Researcher: A histidine sits beside a phenylalanine at one edge of this site on CtsR, a transcriptional regulator from Bacillota. We have an 82-residue minibinder against it.

The target is: MAQLSDTIERFIKELMEEDAQIELKRNELAQHFGCAPSQINYVLATRFSVDHGYIIESRRGGGGFVRIVRMTHPGGSTLLDALLNRVGTEIDEESANAIIVLLFERKLITKNEAMLMRSAVAKNALALPVSAKNVLRAAVMRNMLSQVFRNLEEDSRHDV

The starting binder is: SRRRVRRLFRRVLRALRRLKREYPGIPDSDPRVQRLVEEFRAIAEAHRDEIDPEELLHQARVLIYYLGGPSAAADEFVAEYQ

Predicted structure:
Amino acid sequence: MAQLSDTIERFIKELMEEDAQIELKRNELAQHFGCAPSQINYVLATRFSVDHGYIIESRRGGGGFVRIVRMTHPGGSTLLDALLNRVGTEIDEESANAIIVLLFERKLITKNEAMLMRSAVAKNALALPVSAKNVLRAAVMRNMLSQVFRNLEEDSRHDV
Amino acid sequence: SRRRVRRLFRRVLRALRRLKREYPGIPDSDPRVQRLVEEFRAIAEAHRDEIDPEELLHQARVLIYYLGGPSAAADEFVAEYQ
Repeated sequence: MAQLSDTIERFIKELMEEDAQIELKRNELAQHFGCAPSQINYVLATRFSVDHGYIIESRRGGGGFVRIVRMTHPGGSTLLDALLNRVGTEIDEESANAIIVLLFERKLITKNEAMLMRSAVAKNALALPVSAKNVLRAAVMRNMLSQVFRNLEEDSRHDV
Repeated sequence: SRRRVRRLFRRVLRALRRLKREYPGIPDSDPRVQRLVEEFRAIAEAHRDEIDPEELLHQARVLIYYLGGPSAAADEFVAEYQ
């Protein structure tokens, strides 16, 4: 029923609160609400889509987890702000690549741009002590993401 | 005031989430869990006259979720404060 979908949607938003992202297990949500897992998938697909300002990420086949990322931060922030918050002060190569793949799958960057971005954040591009690699990778990611969204904004305003 | 009361609930619920993540499988009888549940109840009682019942229901659903219970148990929780 629509009331159950609304209740589930409100619940997930309460779990997220001010956070730009949250990680959930689909089966735990289904068990909590006493509903089929397909109902949870339906709510995620219809209420937490890109059109509603969210990105849904599936990790590499681990445990039925889903990550929900808010494109708009509290206070009217953009998708860029949500991604910058996910990058944080440190990010490992796997997590950085996941963001790059998501941008490509959503057609926000080209294949060539994705390949260049992955090369820039790979461990062999960051010739630093292990303790410093994740901090530098986060800084590189922030610069690339900012430029990607600046380019997208300029392209949308300029059609010549 | 609704924002302030909501923030009080959220602080307790974040602490419960953190405890459950640090100690997976921690029983509800653990004193640390019980203290947080009691704190949640204290906030509800202290602000009984100003809490929107629908808001309390939503916060209680999150509490019950972290305790591993069904969403319907939140309705019983809220009934104490109506």

How do they meet?

Modeller: Every structure and outcome here is computed, and nothing is measured. The binder's third helix lies across the target's Phe11, Leu15 and His32, and the start of its fourth touches His32 and Phe33. Arginines on its first helix pair with the target's Glu14, Glu17 and Asp19.

Researcher: In the first round, how would a binder with His58→Asn + Ser71→Ala fare against the starting design?

Modeller: Likely better, so both mutations carry forward. His58, on the third helix, rested against the target's Arg10 and Glu14, whereas Asn58 hydrogen-bonds to the backbone of the target's Arg10 and Phe11. Ala71 keeps serine's contacts with the target's His32 and Phe33 and adds a hydrogen bond to His32 through its backbone. The binder's Glu55 loses its salt bridge. The new bonds may explain the gain, but neither mutation can take the credit alone.

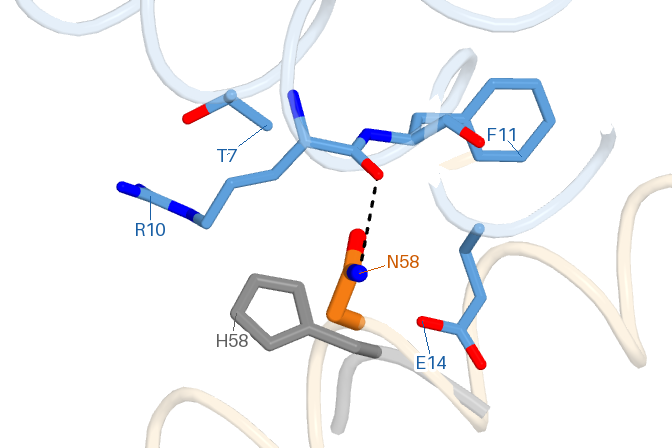
His58→Asn near the target's Thr7, Arg10, Phe11 and Glu14, with the old side chain gray, the new one orange and target residues blue. Only one of the repeated predictions is pictured each time, with dashes for its possible hydrogen bonds; the text follows the consensus of the predictions, so the two can differ.

Researcher: What does Tyr65→Leu do to the bound state?

Modeller: It is predicted to be greatly destabilised. Tyr65, on the third helix, lies against the target's Phe11, Leu15 and His32, and with leucine no reliable pose emerges. Leucine is hydrophobic too, so the site probably needs the reach and flat face of a ring.

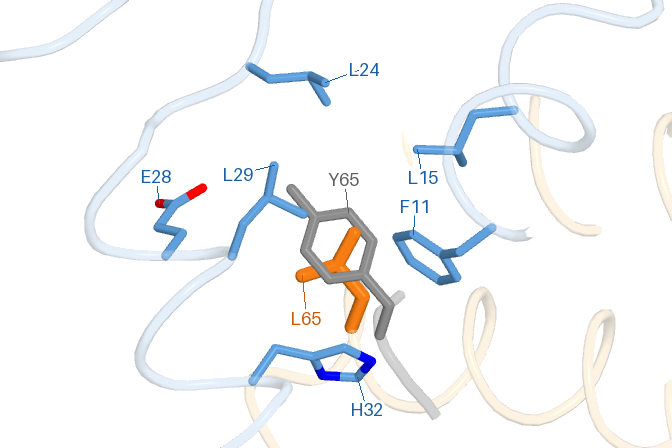
Tyr65→Leu among the target's Phe11, Leu15, Leu29 and His32.

Researcher: Does Glu54→Ala + Asn58→Ile + Gln59→Leu + Gly69→Asp raise binding?

Modeller: It doesn't; predicted binding falls sharply, and the placement becomes uncertain. The side chains removed had a salt bridge from Glu54 to the target's Arg10, Asn58's bonds to the target backbone, and a hydrogen bond from Gln59 to the target's Glu14. Aspartate may also strain the loop where Gly69 bonds to the target's His32. Any of these could be responsible.

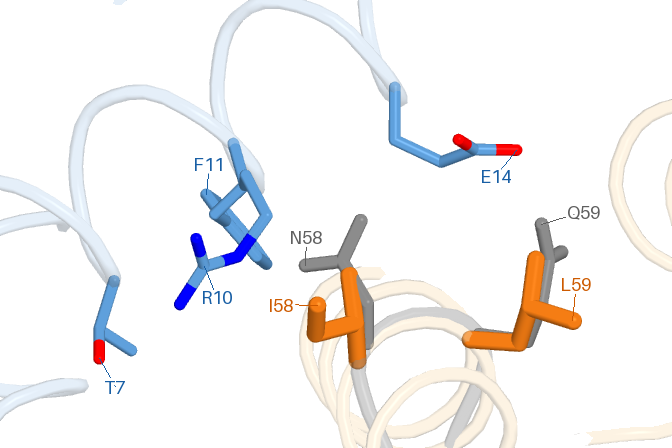
Asn58→Ile + Gln59→Leu, laid onto the earlier pose, by the target's Arg10, Phe11 and Glu14.

Researcher: Would you expect Arg14→His + Ala71→Met to loosen the hold?

Modeller: Yes, considerably, in the prediction. The binder's Arg14 formed a salt bridge with the target's Glu18, which a shorter, mostly neutral histidine is unlikely to keep. Methionine may crowd the close backbone approach to the target's His32. With no dependable pose, both explanations are inferences.

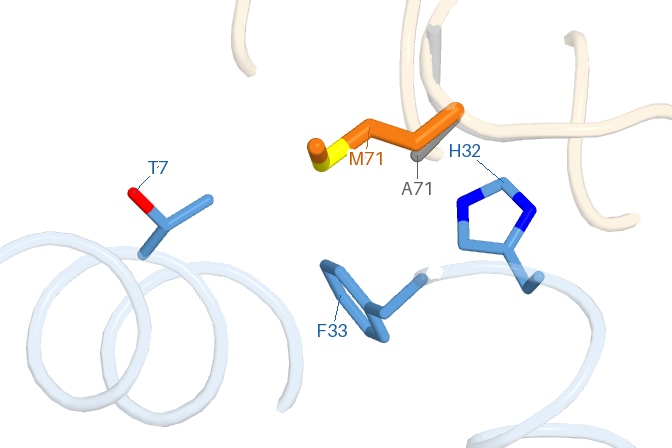
Ala71→Met beside the target's Thr7, His32 and Phe33.

Researcher: How would Glu45→Ala + Gln59→Phe + Tyr65→Phe + Ala74→Gly compare with the best design so far?

Modeller: Likely far better, and all four are kept. Phe65 retains tyrosine's contacts and also reaches the target's Glu28 and Leu29, perhaps settling more closely without the hydroxyl. Phe59 gives up a hydrogen bond to the target's Glu14 but still lies against it. Binder positions 45 and 74 have no lasting target contact before or after, while Arg6 loses its salt bridge and Ile64 its contact with the target's His32. Phe65 is a plausible source of the gain, though it isn't isolated.

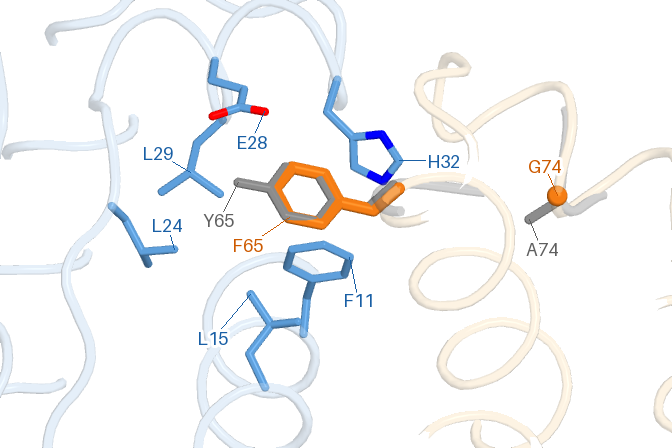
Tyr65→Phe + Ala74→Gly, with the target's Phe11, Leu15, Glu28, Leu29 and His32.

Researcher: How is the bound state affected by Arg10→Met?

Modeller: The prediction has it strongly destabilised, with no trustworthy pose. The binder's Arg10, on the first helix, lay along the target's Glu14 and Glu17 and formed salt bridges with both. Methionine offers a long chain without the charge, which suggests that the charged tip is what matters.

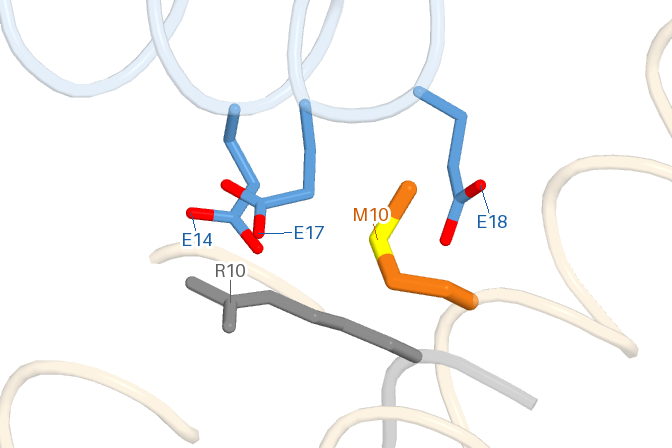
Arg10→Met facing the target's Glu14, Glu17 and Glu18.

Researcher: Is binding raised by Phe59→Arg + Ala71→Tyr?

Modeller: No, it is predicted to drop steeply. Arginine might seem suited to the target's Glu14, yet Arg59 only grazes it. Tyr71 reaches the target's Thr7 but loses a hydrogen bond to His32. The binder's Arg10 also loses its bridge to Glu14, and Asn58 lets go of the target's Arg10, so the pair seems to disturb the wider interface.

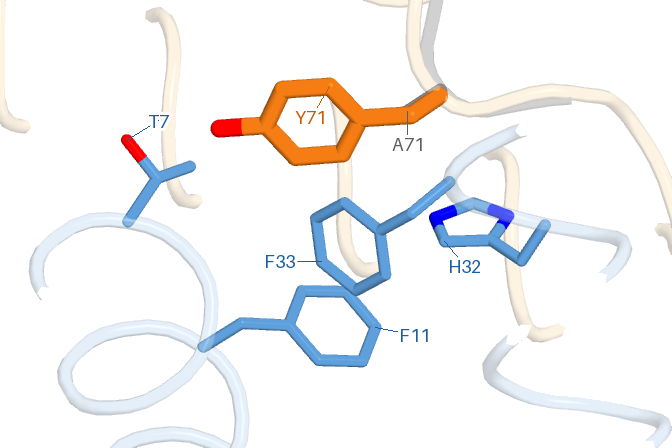
Ala71→Tyr near the target's Thr7, Phe11, His32 and Phe33.

Researcher: Should Arg10→Leu + Val62→Thr weaken the binder's grip?

Modeller: Yes, the modelled grip is much weaker, and the binder finds no convincing position. Leucine cannot form the salt bridges, and threonine puts a hydroxyl where Val62 met the target's Phe11, Glu14 and Leu15. That may be unfavourable, but losing the arginine could be enough by itself.

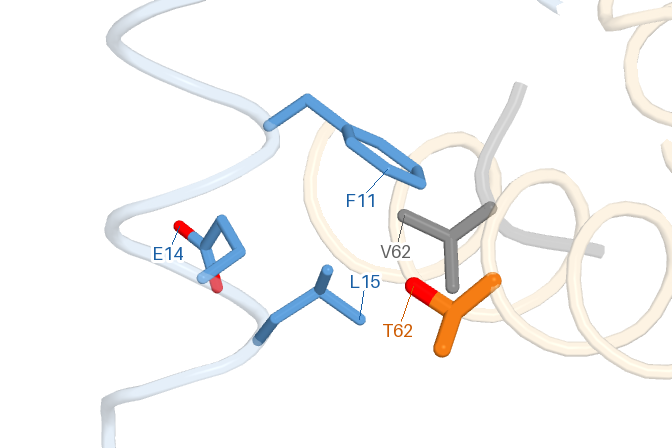
Val62→Thr beside the target's Phe11, Glu14 and Leu15.

Researcher: Were the binder to carry Val62→Trp alone, how would it fare?

Modeller: Likely far worse than the best design so far. Valine sits in the middle of the third helix, against the target's Phe11, Glu14 and Leu15, and tryptophan yields no credible pose. Its double ring is probably too bulky for that space.

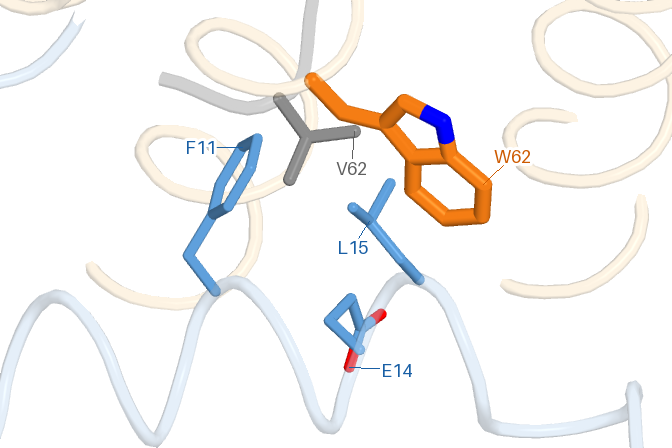
Val62→Trp against the target's Phe11, Glu14 and Leu15.

Researcher: How would you characterise the impact of Val62→Ile on the bound state?

Modeller: It is predicted to be stabilised, and this becomes the best design so far. Isoleucine touches the same target residues as valine, keeping the branched shape and adding one carbon, which plausibly fills the space more fully. Nearby, the binder's Ile64 regains contact with the target's His32, while Phe65 loses touch with Leu15.

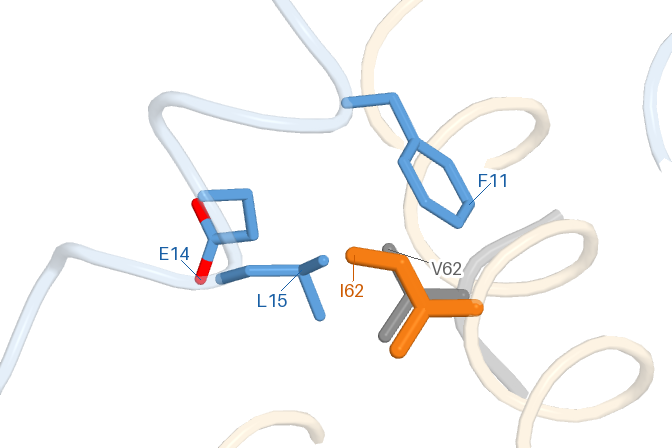
Val62→Ile with the target's Phe11, Glu14 and Leu15.

Researcher: Say whether Arg10→His + Pro70→His raises binding.

Modeller: It doesn't; computed binding is much lower. His10 hydrogen-bonds to the target's Glu14 and touches Glu17 and Glu18, but arginine's salt bridges are gone. In the loop, His70 meets the target's Phe33, where proline only brushed His32. The binder's Arg6 takes over the bridges to Glu14 and Glu17, while Asn58 and Ala71 each lose a hydrogen bond. The new contacts apparently don't repay those losses.

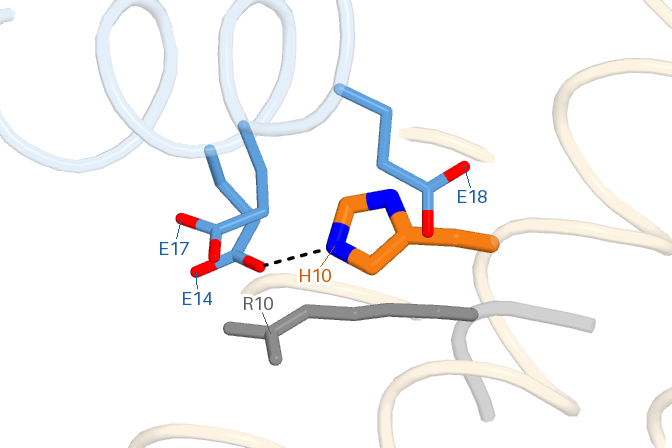
Arg10→His by the target's Glu14, Glu17 and Glu18.

Researcher: Would the hold loosen with Phe59→Val + Arg61→His + Ile62→Val + Ala71→Ser?

Modeller: Yes, it is expected to loosen greatly, leaving no clear pose. Arg61 lay across the target's Thr7 and Phe11, a span histidine may not cover. Positions 59 and 62 both shrink, probably thinning the packing around the target's Glu14, and position 71 turns polar. Earlier designs tolerated Val62 and Ser71, but the blame can't be apportioned.

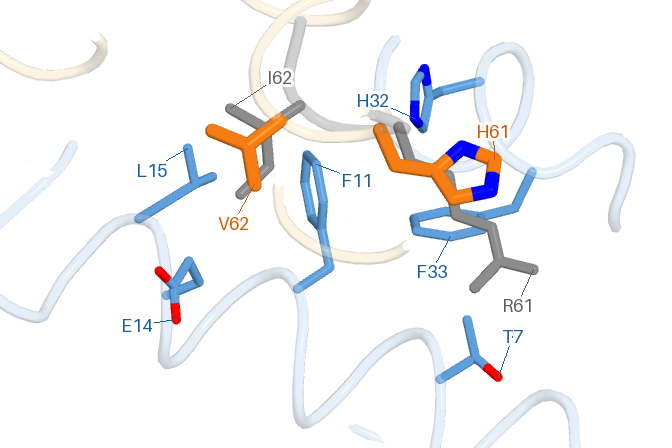
Ile62→Val + Arg61→His, with the target's Thr7, Phe11, Glu14, Leu15 and His32.

Researcher: How would Glu54→Pro + Ala71→Ser do against the best design so far?

Modeller: Likely worse. Proline forfeits the salt bridge to the target's Arg10 and may distort the third helix. Ser71 makes no steady contact, and the binder's Ile64 and Gly69 release the target's His32. Phe65 leaves the target's Leu29, while Pro70 now touches Gln31. This end of the interface seems to shift, though serine did reach His32 in the starting design and may not be the cause.

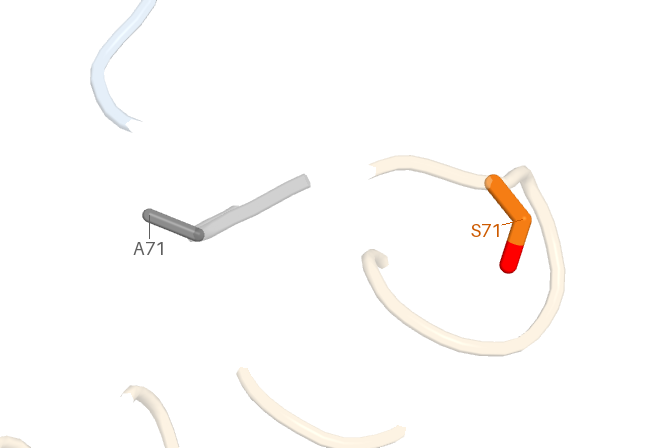
Ala71→Ser, with the old binder laid onto the new pose and no target residue close enough to be drawn.

Researcher: What happens to the bound state with Asn58→His + Phe59→Gln + Pro70→Ser + Ala71→Ser?

Modeller: It is heavily destabilised in the prediction, and the pose is unresolved. The mutations remove asparagine's bonds to the target backbone, the ring against the target's Glu14, and alanine beside His32. All but Ser70 restore starting residues, so undoing earlier gains may contribute, as may a floppier loop without proline.

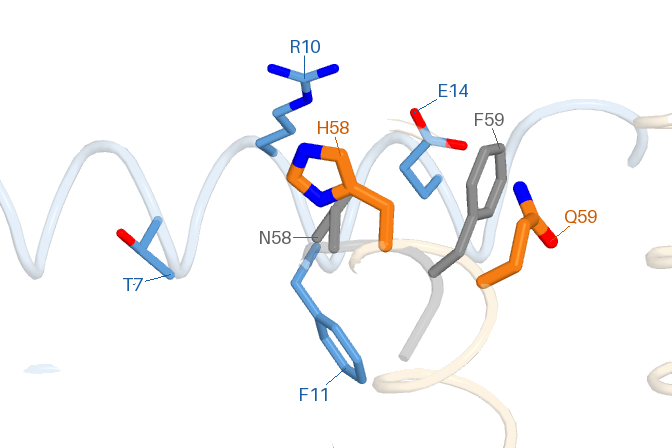
Asn58→His + Phe59→Gln near the target's Thr7, Arg10, Phe11 and Glu14.

Researcher: Does binding rise with Arg10→Ser + Arg14→Lys + Glu54→Asp + Phe65→Leu?

Modeller: No, predicted binding falls a long way, with no firm placement. Lys14 and Asp54 keep their charges but have less reach toward the target's Glu18 and Arg10 respectively. Ser10 drops the charge facing the target's glutamates, and Leu65 drops the ring. Comparable losses were each very costly alone, so this round says little about the two conservative swaps.

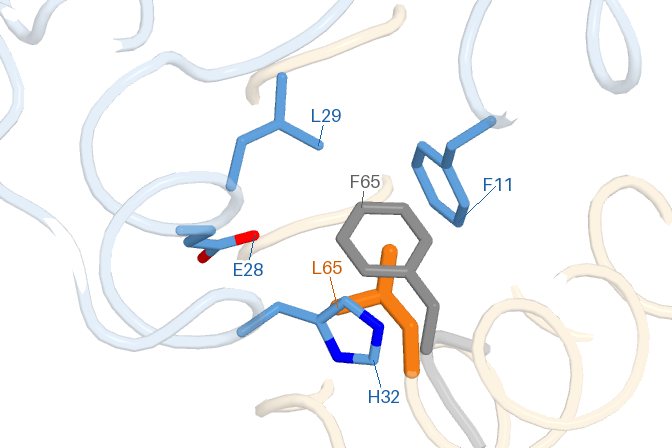
Phe65→Leu among the target's Phe11, Glu28, Leu29 and His32.

Researcher: Would you expect Arg10→Val + Phe59→Leu + Arg61→Tyr + Phe65→Ile to loosen the hold?

Modeller: Yes, the predicted hold is far looser, and no pose is well supported. Valine cannot pair with the target's Glu14 and Glu17, and isoleucine lacks the ring that met Phe11 and His32. Those losses probably suffice, leaving it unclear how Leu59 suits the target's Glu14, or Tyr61 its Thr7 and Phe11.

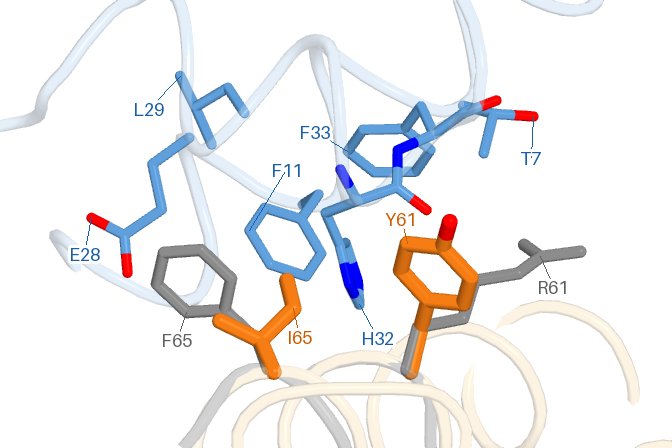
Phe65→Ile + Arg61→Tyr, laid onto the earlier pose, by the target's Thr7, Phe11, Leu29 and His32.

Researcher: Which design is best overall?

Modeller: The one carrying Glu45→Ala + His58→Asn + Gln59→Phe + Val62→Ile + Tyr65→Phe + Ser71→Ala + Ala74→Gly. It is predicted to bind far better than the start, with a confidently modelled interface.

Its sequence is: SRRRVRRLFRRVLRALRRLKREYPGIPDSDPRVQRLVEEFRAIAAAHRDEIDPEELLNFARILIFYLGGPAAAGDEFVAEYQ

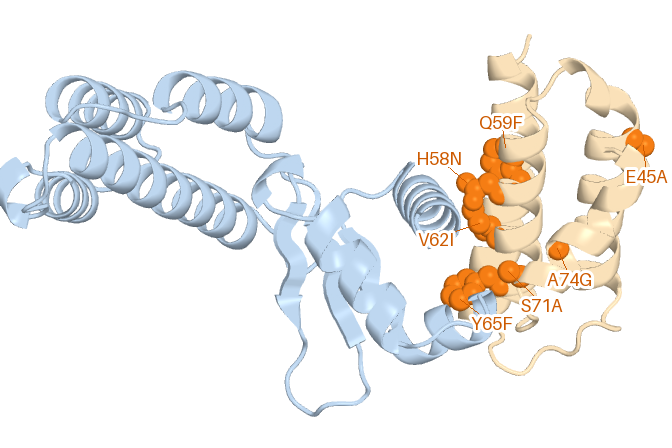
The whole final complex, with the target pale blue, the binder pale orange and side chains that differ from the start as orange spheres.

Researcher: What does this target want from a binder?

Modeller: The predictions favor a closely fitted hydrophobic centre with charged partners around it. The clearest preferences are an aromatic ring at binder position 65 against the target's Phe11, Leu29 and His32, isoleucine at 62 against Phe11 and Leu15, and arginine at 10 facing Glu14 and Glu17.

With less certainty, because these changed only alongside other mutations, they favor Asn58 bonding to the target backbone, Phe59 and Arg61 for packing, and Gly69 and a small Ala71 where the binder's backbone meets the target's His32. The same caution applies to keeping the binder's Arg14 and Glu54 for their salt bridges.

They argue against an aliphatic side chain at 65, a bulky ring at 62, loss of the charge at 10 and, more tentatively, a large side chain at 71.